The binder covers a surface made of an exposed loop and neighboring helices on 2-C-methyl-D-erythritol 2,4-cyclodiphosphate synthase from Burkholderia cenocepacia. It is a 66-residue minibinder with two helices.

Target sequence: MDFRIGQGYDVHQLVEGRPLIIGGVTIPYERGLLGHSDADVLLHAITDALFGAAALGDIGRHFSDTDAAFKGADSRVLLRACAERVKAAGFTIQNVDSTVIAQAPKLAPHIDGMRANIAADLGLPLERVNVKAKTNEKLGYLGRGEGIEAQAAALLVKQGG

Starting binder: SKEEKLELYAEQFEEHFKEMVELYENVKKLALAEGYSEEEAKEKAMKMVEKQHKAFMKVMKELMSR

Predicted structure:
Amino acid sequence: MDFRIGQGYDVHQLVEGRPLIIGGVTIPYERGLLGHSDADVLLHAITDALFGAAALGDIGRHFSDTDAAFKGADSRVLLRACAERVKAAGFTIQNVDSTVIAQAPKLAPHIDGMRANIAADLGLPLERVNVKAKTNEKLGYLGRGEGIEAQAAALLVKQGG
Amino acid sequence: SKEEKLELYAEQFEEHFKEMVELYENVKKLALAEGYSEEEAKEKAMKMVEKQHKAFMKVMKELMSR
Repeated sequence: MDFRIGQGYDVHQLVEGRPLIIGGVTIPYERGLLGHSDADVLLHAITDALFGAAALGDIGRHFSDTDAAFKGADSRVLLRACAERVKAAGFTIQNVDSTVIAQAPKLAPHIDGMRANIAADLGLPLERVNVKAKTNEKLGYLGRGEGIEAQAAALLVKQGG
Repeated sequence: SKEEKLELYAEQFEEHFKEMVELYENVKKLALAEGYSEEEAKEKAMKMVEKQHKAFMKVMKELMSR
């Protein structure tokens, strides 16, 4: 079995006047994440983990802000495109694990929705997708509520090889 | 402002309802791919939607009460 592991990381600033979208779920809150797209920090981290596991680079290499095909695309679209490229390179996706670090709001009520979105986008059963939520124990900029961070790991198997 | 917050919350409701329609279809599709019957897949999808909607409304009610 030719196993491949990848990891991803992303962080975005919390600001007023933006929606908070994590794992494709709109989360009720007074602030949201700043970024060029919908700033979905979790989906970006997962996308990076998948590209990393396939040794295909990272999200920016594949979905540049200057690529008109993906201008304004939401992160669910980018994740699905990533999955297609990984599979076309001869890999099958085995599982995804992830962590979202947010001091507020509480994310626990939304985790199952995030898992369903990710599973559907990757073509995985729910049992192969996990999302964990943690605070930063009030430490640092994450603990002060200045941003939200996500980390992800993905496992692939190279087929035909 | 209060008006700006209420407008934000209205937008969150609109996105939430779109997300619930998609969630239903996605969970049903995943269940069918796993071998569940059409009726079982519909039940699983509806349970997930009900759970997520209840969670959204609980938090939204708390926000709107501030």

All structures and outcomes here come from computation, with nothing measured in the laboratory. Each variant is made from the running best and compared with it, and mutated positions always belong to the binder.

Q: What does E to V at position 15 do?

A: Predicted affinity falls, and the starting design stays. The glutamate in the first helix rests against target T26, which valine hardly reaches. A short, beta-branched side chain may fit this helical site poorly.

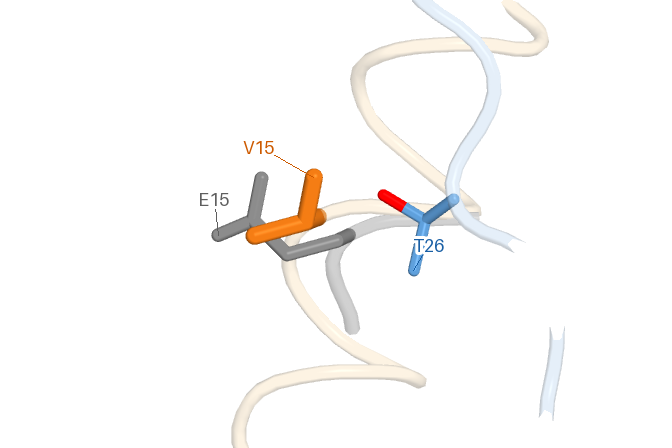
E to V at position 15 beside target T26, with the old side chain gray, the new one orange and target residues blue. Here and below, any dashes link polar atoms that lie close in one sampled model; a bond that most other predictions lack is treated as absent in the text.

Q: How does V to R at position 59 fare?

A: It is predicted to strengthen binding greatly and becomes the running best. From the second helix, arginine keeps valine's contact with target P28 and adds a hydrogen bond to that residue's backbone. Binder L8 also gains contact with target R18 and P19. The new bond may contribute, but so may simply replacing valine with a residue better suited to a helix.

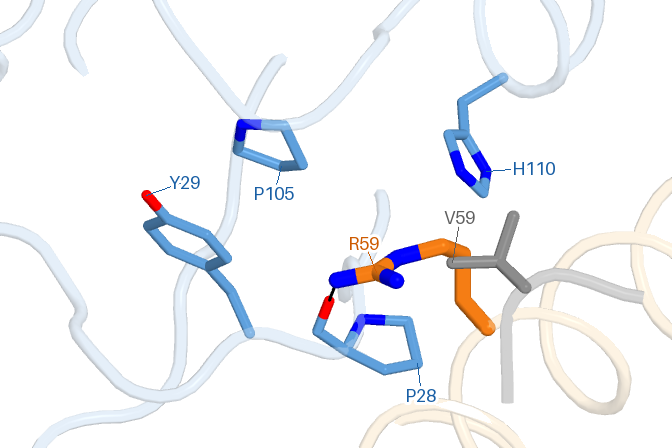
V to R at position 59, with target P28, Y29, P105 and H110.

Q: What follows from E to L at position 15 with L to E at position 63?

A: The variant is far inferior by the score and is dropped. Beforehand, binder E15 touches target T26, and binder L63, late in the second helix, lies against target P28, Y29 and E30. Afterwards the binder cannot be placed reliably, so contacts offer no explanation.

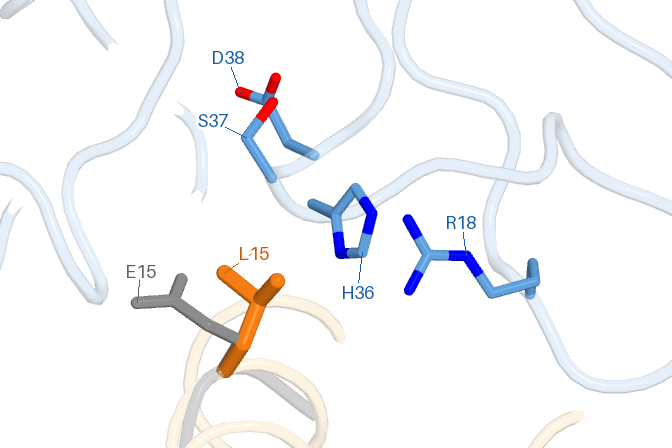
E to L at position 15, with the old binder laid onto the new pose near target R18, H36, S37 and D38.

Q: What about N to R at position 26 with R to M at position 59?

A: The pair is predicted to be harmless but brings no gain, so it is not kept. At position 26, asparagine touches only target A120. Arginine adds a hydrogen bond to target N117 and a salt bridge to D121, but sits near the target's positive R76 and R80. Methionine keeps contact with target P28 without the backbone bond, while binder L30 and M48 lose contacts. Gains and losses may cancel.

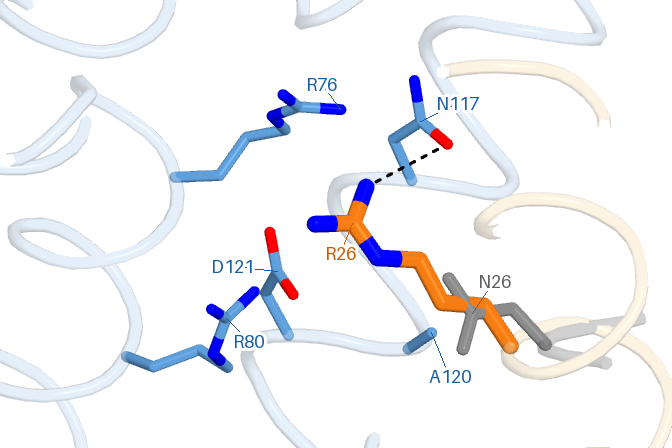
N to R at position 26, with target R76, R80, N117, A120 and D121.

Q: How does L to K at position 32 with Q to E at position 52 compare?

A: Predicted affinity falls sharply, and neither mutation is kept. Position 32 has no lasting target contact either way, and glutamate at 52 retains glutamine's hydrogen bond to target H110. Elsewhere, binder E15 loses target T26, and binder R66 loses its salt bridge to target E30. Partly burying a charge, or disturbing the binder's fold, could be responsible.

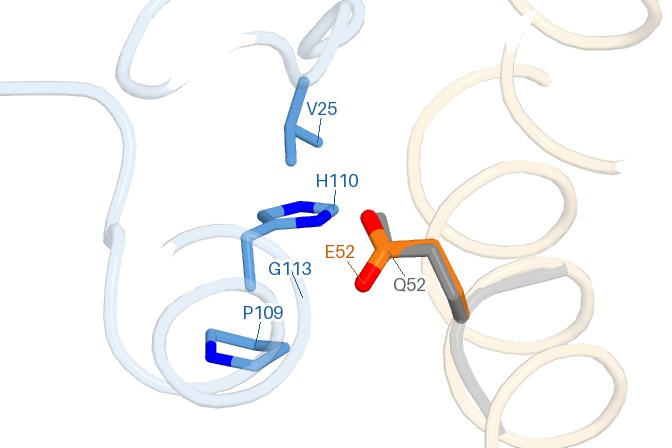
Q to E at position 52, with target V25, P109, H110 and G113.

Q: What is the effect of E to N at position 19 with R to V at position 59?

A: The pair is predicted to be very harmful and is discarded. Binder E19 lies against target V25 and T26, hydrogen bonding to both backbone and side chain of T26. The variant has no dependable modelled pose. Asparagine may be too short for those bonds, but restoring valine also undoes a large gain.

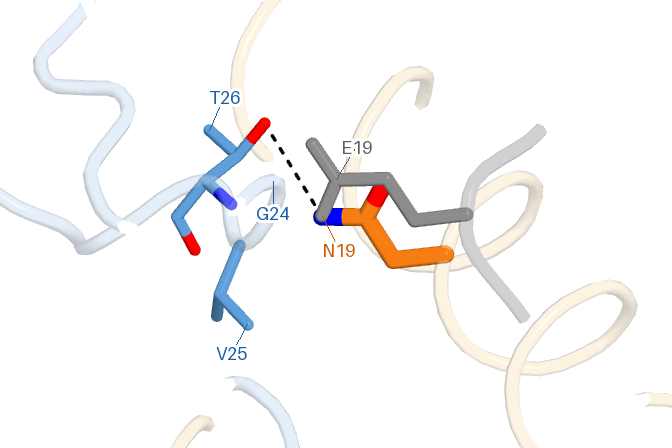
E to N at position 19, with target G24, V25 and T26.

Q: What comes of Q to T at position 12 with E to Q at position 19?

A: Predicted affinity rises slightly, and both mutations carry forward. Threonine gives up a hydrogen bond to the backbone of target Y29 but touches P28 as well as T26. Glutamine at 19 keeps the bonds to target T26 and adds one to the backbone of G24, plausibly because its amide can donate a hydrogen bond. Neither mutation can take the credit alone.

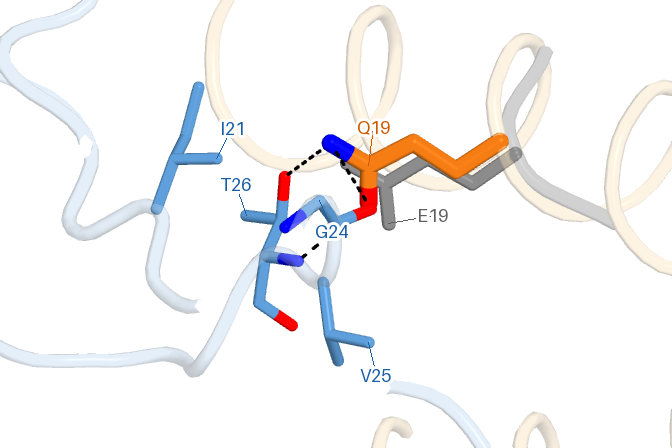
E to Q at position 19, with target I21, G24, V25 and T26.

Q: How does M to V at position 60 with L to K at position 63 turn out?

A: It is predicted to weaken binding greatly, so the running best stands. Valine, like methionine, touches target P28. Lysine keeps target P28 and Y29 and bonds to the Y29 backbone, but loses E30. Binder L8, E15 and Q52 also lose contacts, though others appear. Valine may suit the helix poorly, but the contacts do not explain so large a drop.

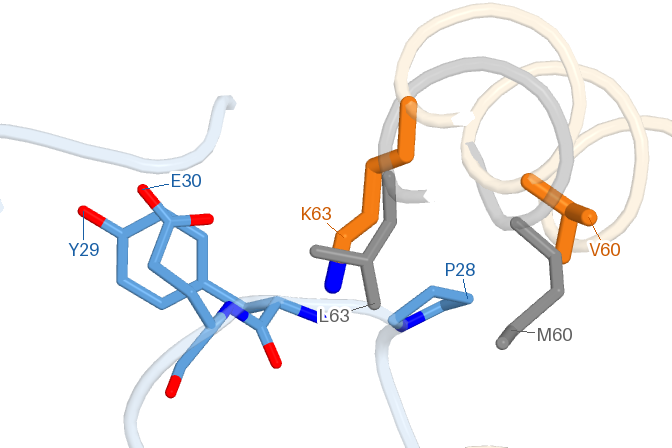
L to K at position 63 and M to V at position 60, with target P28, Y29 and E30.

Q: What happens with Q to Y at position 52 and R to E at position 59?

A: The variant is inferior by the score and is set aside. Where glutamine touches target G113, tyrosine also reaches V25, H110 and D112 and makes backbone hydrogen bonds along P109 to G113. Glutamate at 59 keeps target P28 and bonds to H110. However, binder T12 loses its loop contacts, and binder Q19 its bond to target G24. The bulky ring may gain its contacts at the first helix's expense.

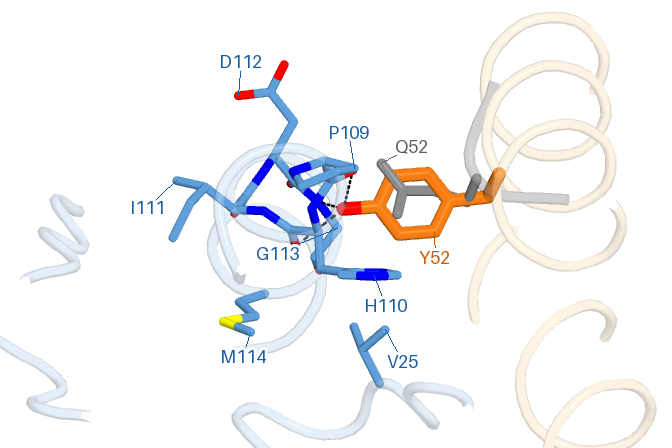
Q to Y at position 52, with target V25 and P109 through M114.

Q: What does L to E at position 63 do alone?

A: Predicted affinity is about unchanged, and leucine stays. Glutamate preserves the contacts with target P28, Y29 and E30 and adds a hydrogen bond to the E30 backbone. Repulsion from that residue's negative side chain may offset the bond.

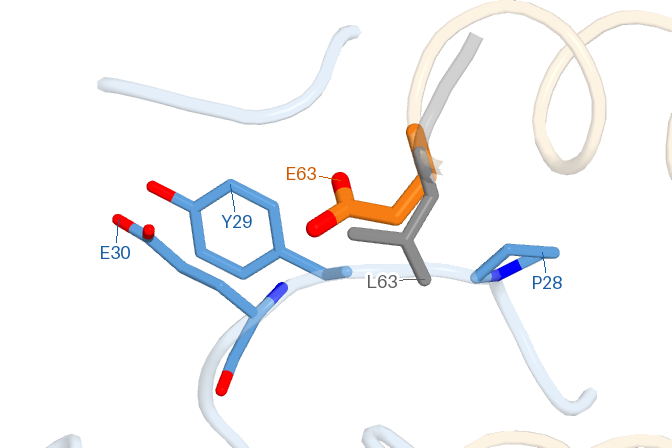
L to E at position 63, with target P28, Y29 and E30.

Q: Where does Q to N at position 52 with L to M at position 63 land?

A: It is predicted to be harmful and is not kept. Asparagine only grazes target P109, H110 and G113, whereas the longer glutamine rests against G113. Methionine holds target P28 and Y29 but loses E30. Either loss of packing could matter.

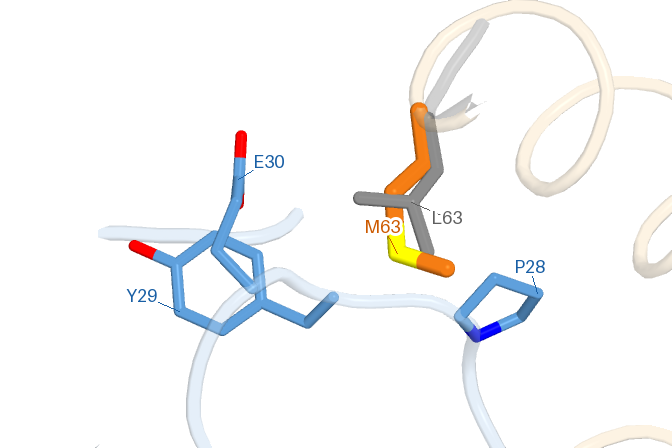
L to M at position 63, with target P28, Y29 and E30.

Q: How about N to Y at position 26 with L to V at position 30?

A: Predicted affinity falls steeply, leaving the running best in place. Tyrosine still touches target A120 but lacks asparagine's hydrogen bond to N117. Binder L30 covers a hydrophobic patch of target A116, A119, A120 and L126, while the shorter valine makes no stable contact. Uncovering that patch is a likely cost, though the two mutations are not separated.

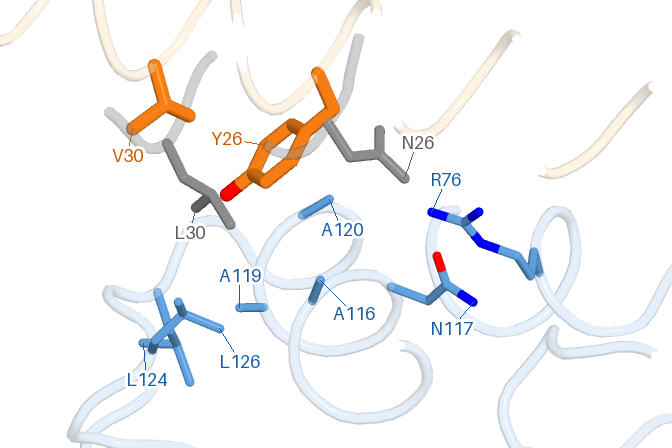
N to Y at position 26 and L to V at position 30, with target residues including A116, N117, A119, A120 and L126.

Q: With binder T12 and Q19 present, what does E to L at position 15 with L to E at position 63 do?

A: The pair is predicted to be slightly helpful and joins the running best. Leucine keeps target T26 and trades I21 for P19, whose nonpolar ring should suit it. Glutamate at 63 keeps target P28 and Y29 and swaps packing against E30 for a bond to its backbone. Since that mutation alone is neutral here, the gain seems to need the leucine. The same pair does very poorly with binder Q12 and E19, so its effect depends on the surrounding sequence.

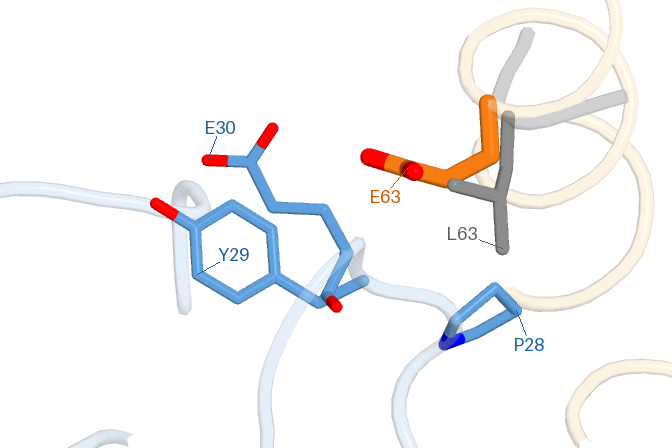
L to E at position 63, beside target P28, Y29 and E30.

Q: What results from Q to E at position 19 with R to A at position 59?

A: The variant is slightly superior by the score, and both mutations are kept. Glutamate retains the bonds to target T26 but loses the one to G24. Alanine still touches target P28, without arginine's backbone bond or its contact with P105. These losses do not explain a gain, but they suggest that position 59 needs a good helix former more than a hydrogen bond.

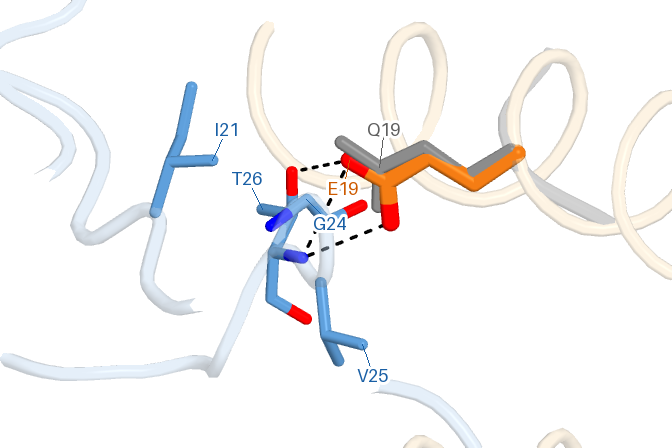
Q to E at position 19, with target I21, G24, V25 and T26.

This variant is the best overall, far superior to the start by the score, and its interface is confidently predicted. It differs from the start in carrying T12, L15, A59 and E63.

Final binder: SKEEKLELYAETFELHFKEMVELYENVKKLALAEGYSEEEAKEKAMKMVEKQHKAFMKAMKEEMSR

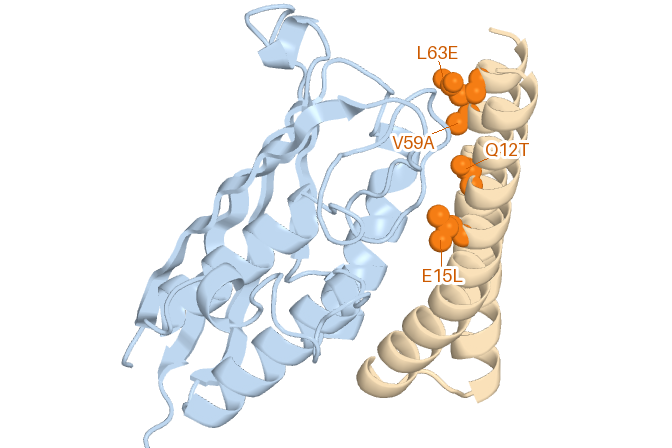
The whole final complex, with the target pale blue, the binder pale orange and side chains that differ from the start as orange spheres.

Along the target's loop, the predictions favor glutamate or glutamine at binder position 19, long enough to hydrogen bond to target T26. They also favor surrounding target P28 with binder T12, F56, A59, M60 and E63. Position 59 accepts helix-friendly arginine or alanine, and position 63 leucine or glutamate. Leucine at 15 is favored only in a suitable sequence context.

On the target's helices, the favored design sets binder L30 on the hydrophobic patch around target A120, with binder N26 alongside, and neutral Q52 against target G113. Binder E22 and K51 form salt bridges to target R76 and D112, respectively, though no variant tests them.

The predictions argue against valine at binder positions 15 and 59. With less certainty, because these come in pairs, they also disfavor shorter side chains at 19, 30 and 60, and a charged, shorter or bulkier one at 52.